A phenylalanine on one of the target's helices lies among isoleucine, leucine and valine side chains, forming a hydrophobic patch edged by aspartates and glutamates. The target is a DUF1048 domain-containing protein from unclassified Candidatus Saccharibacteria, possibly just one domain of it, and the binder is a nanobody. All structures and binding effects described here were predicted by computation, not measured at the bench.

Target sequence: MSKILDRLVGSLDEKREYKKIEARARALPSEYSTAYSEIKKYIFNTSGIVTMDPLKVLVDILEEAAANNKRVLEVTGPDVAAFADELVRGEHSYHEEQRNKLNATITKRLGRKE

Starting nanobody, numbered sequentially along the chain: QVQLQESGGGLVAAGGSLRLSCAASGNTSSILIMGWYRQAPGKERELVASIFGPNFTKYADSVKGRFTISRDNAKNTVYLAMASLKPEDTAVYYCAAITNIRYMPNRGRPEAYDYWGQGTQVTVSS

Co-folded model of the target and the binder:
Amino acid sequence: MSKILDRLVGSLDEKREYKKIEARARALPSEYSTAYSEIKKYIFNTSGIVTMDPLKVLVDILEEAAANNKRVLEVTGPDVAAFADELVRGEHSYHEEQRNKLNATITKRLGRKE
Amino acid sequence: QVQLQESGGGLVAAGGSLRLSCAASGNTSSILIMGWYRQAPGKERELVASIFGPNFTKYADSVKGRFTISRDNAKNTVYLAMASLKPEDTAVYYCAAITNIRYMPNRGRPEAYDYWGQGTQVTVSS
């Protein structure tokens, strides 16, 4: 329930980008707009900190599916939650990279006198 | 860290079929996109096909209708079923992976892929 506090507090550019993503999703045909809303809700309910990147990619995928007359379930498969879980796995990889970068930076600085 | 290993390449007559496999190992949970690129002598690597999830796929125009990419979710293995092969399909085929979500919009460009296999040769004789 603290997703707004954790992720939506950001720069004006990030807030504008979120609004653009939301507008793109609302402009999709009903099937795809519904899928966006439900998958977004699932991601926010099951993930701790989420960047805009999964949502941007989700809209890209749904726009492409709609343009090619592919149904949502054709693209996601019947386990839509598994599809959503894959979408946010990139957040884990990015997070691990940032953790490693922090650890390396601090280790380097602790081993040197400034 | 991800390792990719291709298999299934070889020599085949025109009109024939081959099935390539790419097995991923290491930190496979970080993989978002898996795809196939190919490089003929003297040419740049070009996208053949990519896949995200069970069926979000992209194909080069030159292979649409002849090649099919698929994924075995349980084993992080990606396949390329190639049918109606032509001499023009002769190339080294590389498996590649995107692990950073920021690069997914660029999945048609080789620079977006941070892991590559060693390649497998496909030769289509006339």

That phenylalanine is the target's Phe83. In the starting model, the binder's Phe52 in CDR2 rested against it and against Ile61, Glu86 and Leu87, with the binder's Phe56 alongside. CDR3 lay over the target's Asp53, Pro54 and Val57. This design was the first baseline, and each trial was built on and compared with the baseline of the moment.

## Trial 1: CDR3 positions 102 and 105

R102K/P105T improved predicted binding. Lys102 kept the arginine's salt bridge to the target's Asp53, though not its packing, and Thr105 settled against Asp60, which the proline had only grazed. Elsewhere, the backbones of the binder's Ile31 and Phe56 gained hydrogen bonds to the target's Arg89 and Val75, respectively. Removing a rigid proline may have let the binder reseat, but neither mutation was tested alone. Both entered the baseline.

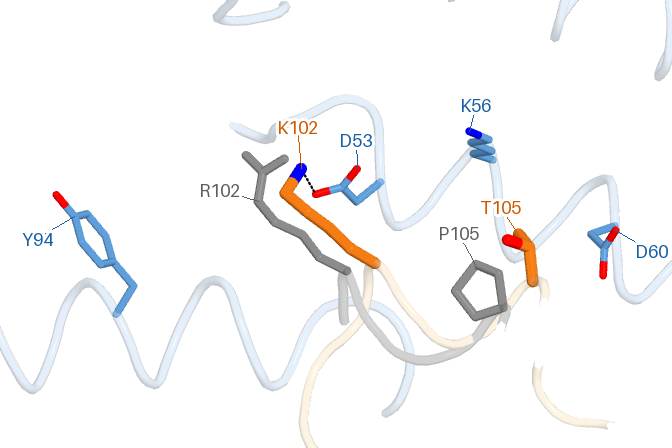
R102K/P105T near the target's Asp53, Lys56 and Asp60, with old side chains gray, new ones orange and target residues blue. These views use one predicted model apiece and draw its polar contacts as dashes; the text counts only contacts that most of the models share.

## Trial 2: Moving an arginine

G53R/R107L brought a large predicted loss, with no reliable model of the complex. In CDR3, Arg107 had formed salt bridges with the target's Asp60 and Glu64, which leucine cannot do. In CDR2, Gly53 had only brushed Glu86. An arginine there might have paired with that acid, but evidently did not rescue the design.

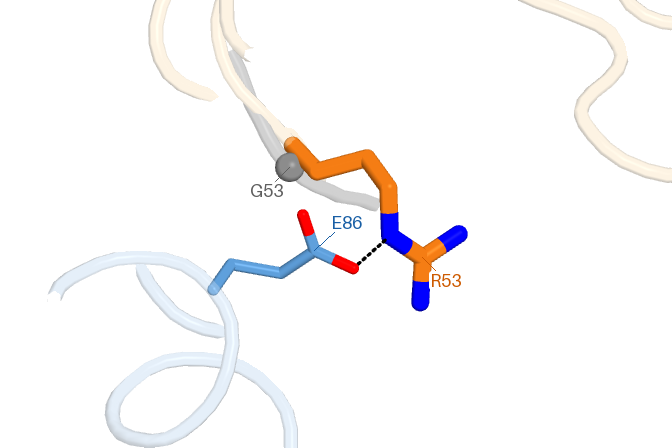
G53R beside the target's Glu86.

## Trial 3: Polar residues in CDR1 and CDR2

With I31E/F56N, the modelled interaction got much weaker and the binder's position became uncertain. Phe56 had covered the target's Ile61 and Val75, a hydrophobic surface that a small amide suits poorly. Ile31 had bonded to Arg89 through its backbone, which glutamate could also do, so the missing ring is the likelier cause.

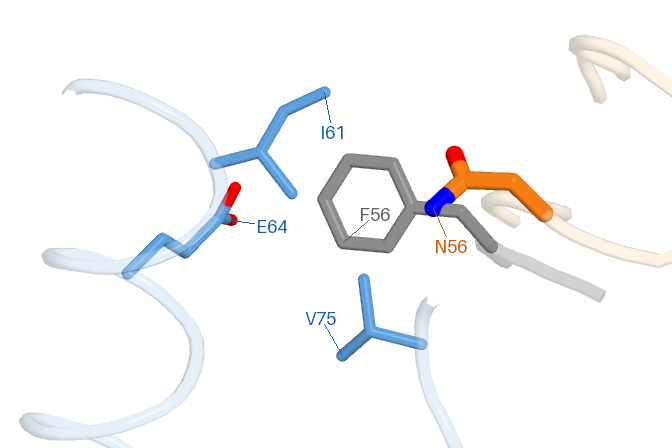
F56N with the target's Ile61, Glu64 and Val75.

## Trial 4: Positions 29 and 55

S29T/N55Y gave a predicted gain. Asn55 in CDR2 had leaned on the target's Gly77, whereas tyrosine stretched across Thr76, Gly77 and Pro78. Glycine and proline offer an open surface well suited to a flat ring. In CDR1, Thr29 made a backbone hydrogen bond to Arg89, which serine had hardly reached. Either change could have contributed, and both were carried forward.

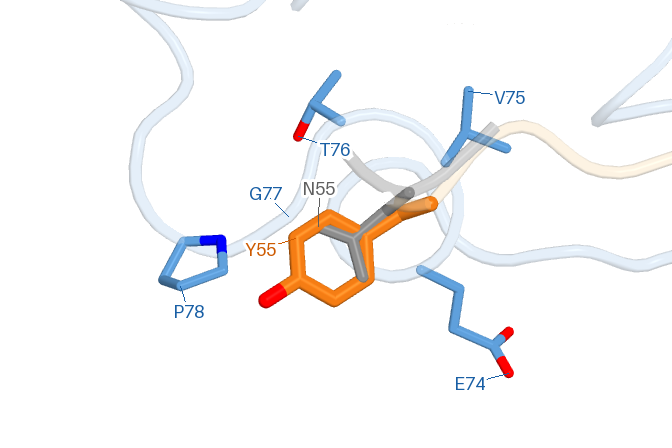
N55Y along the target's Glu74 to Pro78.

## Trial 5: A ring and a charge reversal

Predicted binding was sharply reduced by L32F/K102D. Where Lys102 had paired with the target's Asp53, the new aspartate put negative charge beside negative charge, and the binder's Arg107 also let go of Asp60. In CDR1, Phe32 only skimmed Glu86, Leu87 and Arg89, adding little over leucine. Repulsion is the most plausible explanation.

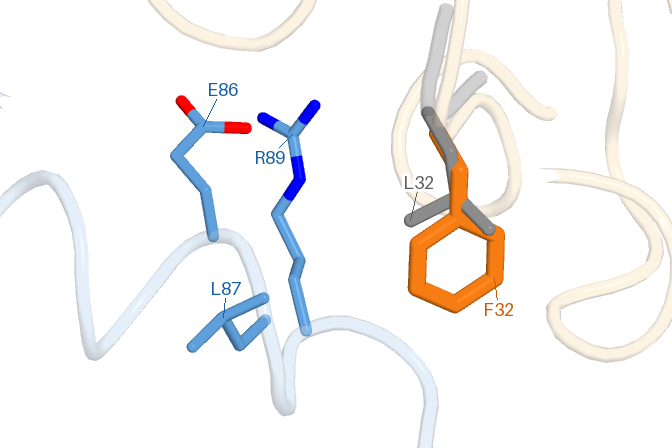
L32F near the target's Glu86, Leu87 and Arg89.

## Trial 6: A pair of tyrosines

F52Y/M104Y was expected to hurt badly, and the binder could not be placed with confidence. Phe52 had occupied the patch around the target's Phe83, and Met104 in CDR3 had rested on Val57. Each tyrosine brought a hydroxyl toward a hydrophobic surface, and at 104 a stiff ring replaced a pliable chain. Which mattered more was unresolved.

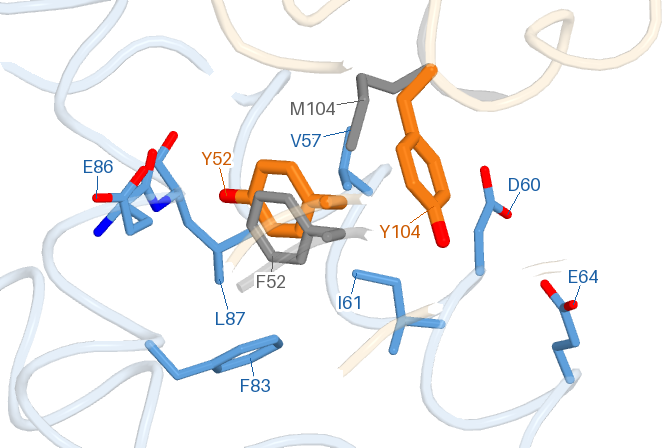
F52Y/M104Y with the target's Val57, Ile61, Phe83 and Leu87.

## Trial 7: Positions 52 and 105

F52I/T105R greatly weakened the modelled interaction and left no dependable pose. Isoleucine is hydrophobic, but probably too short to span the target's Ile61, Phe83 and Leu87 as Phe52 had. Thr105 had sat against Asp60, where arginine offered a suitable charge but perhaps too much bulk.

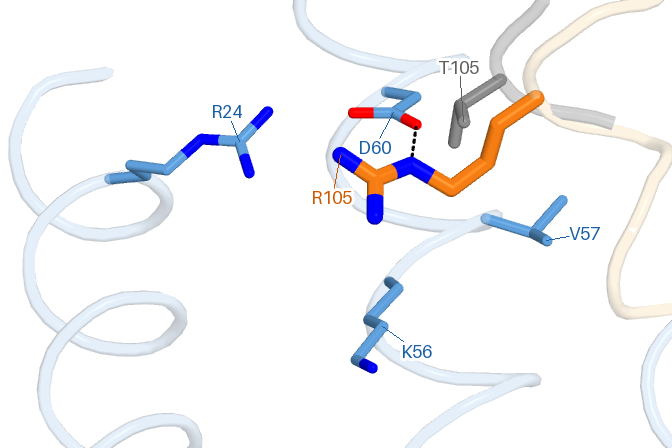
T105R among the target's Arg24, Lys56, Val57 and Asp60.

## Trial 8: Aliphatic substitutions

A large predicted loss followed F52I/I101L, again without a trustworthy complex. Ile101 in CDR3 had fitted against the target's Asp53, Pro54 and Val57, and leucine branches differently. Still, F52I had now failed with two different partners, which pointed toward the lost ring without clearing Leu101.

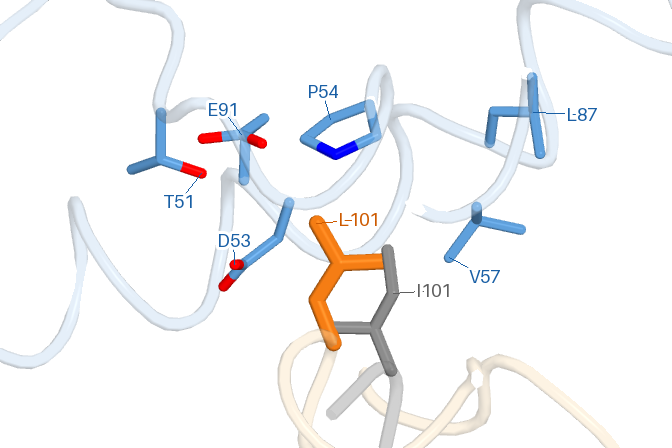
I101L near the target's Asp53, Pro54 and Val57.

## Trial 9: Shorter side chains in CDR3

T105A/R107G reduced predicted binding substantially. Ala105 only grazed the target's Lys56 and Asp60, and Gly107 made no lasting contact, giving up the salt bridges to Asp60 and Glu64. The binder's Lys58 picked up Glu64, but this apparently could not make up for the weakened hold of CDR3.

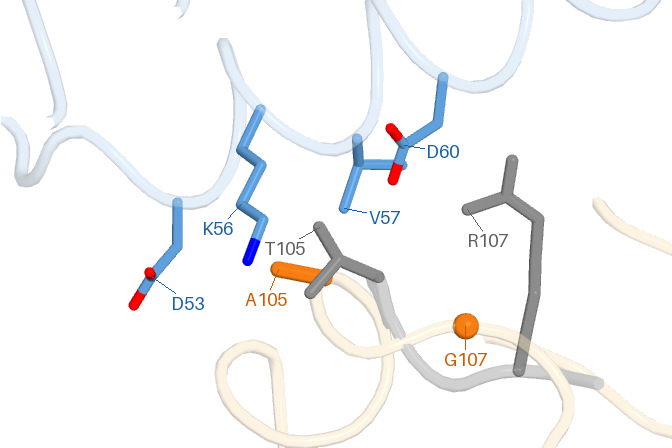
T105A/R107G near the target's Lys56, Val57 and Asp60, with the old binder laid onto the new pose.

## Trial 10: Proline and glycine

L32P/R107G produced a steep predicted loss and no credible binding pose. Arg107's pairing with the target's Asp60 and Glu64 was again removed. Leu32 had been only loosely near Glu86 and Arg89, so any added harm from proline may have come through the shape of CDR1.

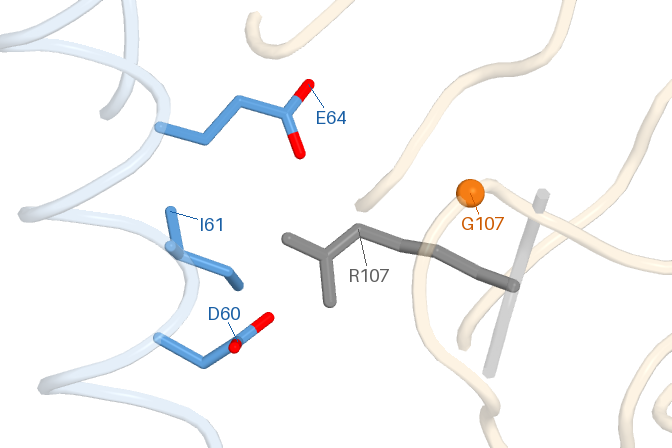
R107G with the target's Asp60, Ile61 and Glu64, the variant laid onto the earlier design's pose.

## Trial 11: Conservative changes at 52 and 107

The modelled interaction was far weaker with F52Y/R107K. Tyr52 kept the phenylalanine's contacts and added hydrogen bonds to the backbone of the target's Phe83 and Leu87, so it could fit. Lys107, however, held no steady contact despite its charge, suggesting that arginine's reach and broad guanidinium group matter. The binder's Thr105 also left Asp60, and its framework Arg71 left Glu86, so the loss cannot be assigned to one mutation.

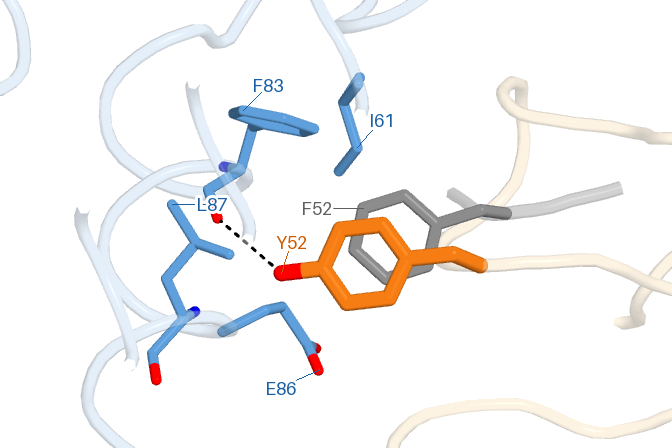
F52Y with the target's Ile61, Phe83, Glu86 and Leu87.

## Trial 12: The CDR2 aromatics

F52I/Y55D/F56N cut predicted binding severely, leaving the pose undetermined. It removed the rings that had covered the target's Phe83 patch, its Thr76 to Pro78 stretch, and Ile61 and Val75. Asp55 also added negative charge near an acidic surface. The combined loss of packing probably explains the result.

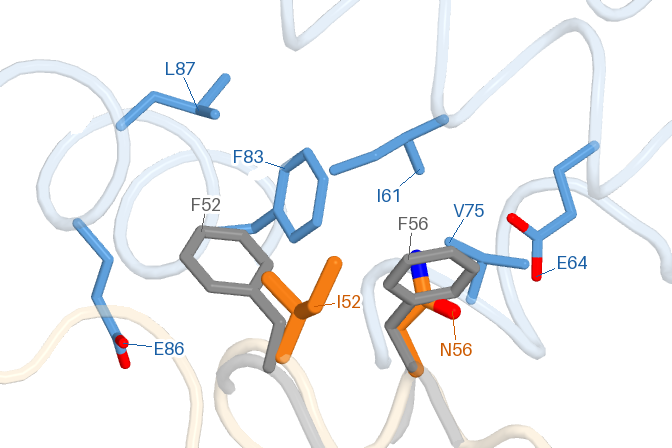
F52I/F56N near the target's Ile61, Val75, Phe83 and Leu87, the variant laid onto the earlier design's pose.

## Trial 13: Serines in CDR2

P54S/Y55S was expected to hurt considerably. Ser55 merely skirted the target's Glu74 to Gly77 and did not reach Pro78, where tyrosine had lain. The binder's Pro54 had made little contact, as did its replacement, but may have stiffened the loop. The binder's Arg107 also lost Asp60.

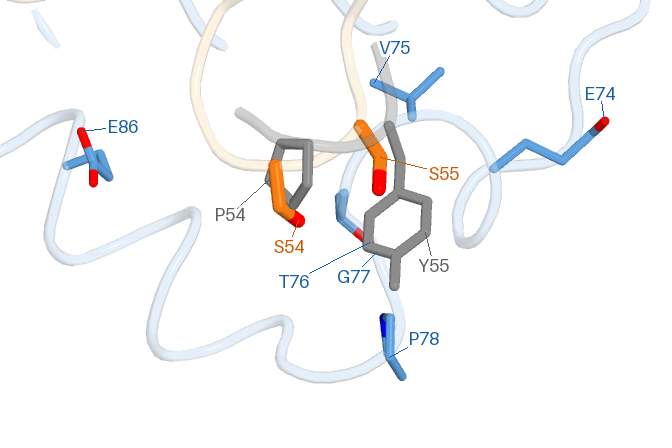
P54S/Y55S beside the target's Glu74 to Pro78 and Glu86.

## Trial 14: Leucines in CDR2

With Y55L/F56L, predicted binding fell steeply and no convincing complex emerged. Tyr55 had lain along the target's Thr76 to Pro78, and Phe56 against Ile61, Glu64 and Val75. Leucine preserved hydrophobicity, so ring size or flatness seems to matter in at least one of these positions.

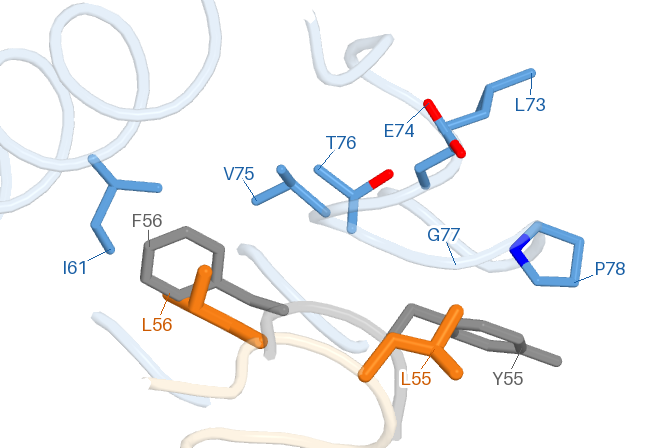
Y55L/F56L near the target's Ile61 and Leu73 to Pro78.

## Trial 15: A mutation in each CDR

I33L/G53M/Y103R made the modelled interaction stronger. Where glycine had only brushed the target's Glu86, Met53 nestled against Ala82, Phe83 and Glu86, extending the hydrophobic contact. The binder's Leu32 and Ile101 gained Gly90 and its Thr105 gained Val57, although Arg71 lost its salt bridge to Glu86. Positions 33 and 103 made no steady contact before or after. Methionine is thus the likeliest contributor, though it was not isolated. All three mutations joined the baseline.

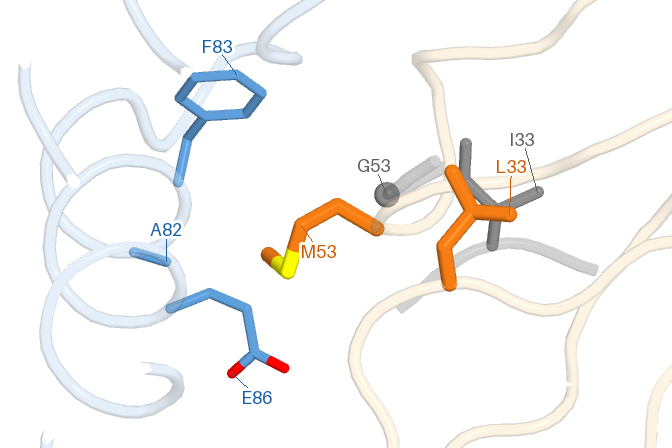
G53M/I33L with the target's Ala82, Phe83 and Glu86.

## Trial 16: Charges in place of methionines

M53K/M104R caused a large predicted loss, and the binder's placement was no longer reliable. Met53 had contacted the target's Ala82, Phe83 and Glu86, and Met104 had covered Val57. Despite the nearby acids, these surfaces are largely nonpolar, and burying charge against them was probably costly.

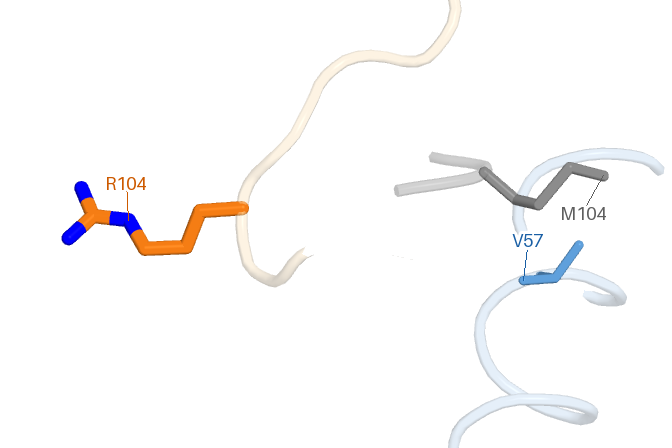
M104R at the target's Val57, the variant laid onto the earlier design's pose.

## What the target wants

The best design came from trial 15 and carried S29T/I33L/G53M/N55Y/R102K/Y103R/P105T. Its predicted binding was much better than the start's, although the modelled interface was only moderately confident.

Final nanobody: QVQLQESGGGLVAAGGSLRLSCAASGNTTSILLMGWYRQAPGKERELVASIFMPYFTKYADSVKGRFTISRDNAKNTVYLAMASLKPEDTAVYYCAAITNIKRMTNRGRPEAYDYWGQGTQVTVSS

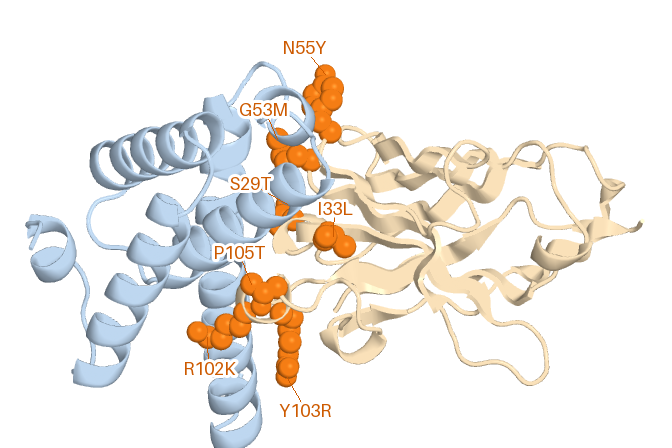
The final complex, with the target pale blue, the binder pale orange and side chains that differ from the start as orange spheres.

The predictions favor a hydrophobic, largely aromatic CDR2: Phe52 and Met53 around the target's Phe83, Tyr55 along Val75 to Pro78, and Phe56 on Ile61 and Val75. In CDR3 they favor nonpolar Ile101 by the target's Pro54, Met104 on Val57, and a compact Thr105 against Val57 and Asp60. Positive charge suits the acidic rim, with lysine or arginine at 102 for Asp53 and arginine specifically at 107 for Asp60 and Glu64. CDR1 adds backbone hydrogen bonds to the target's Arg89 and Ser93.

Because mutations came in groups, these preferences remain inferences. The predictions argue against shrinking the CDR2 rings, placing charge at binder positions 53 or 104, facing the target's Asp53 with an acid, or replacing the binder's Arg107, even with lysine.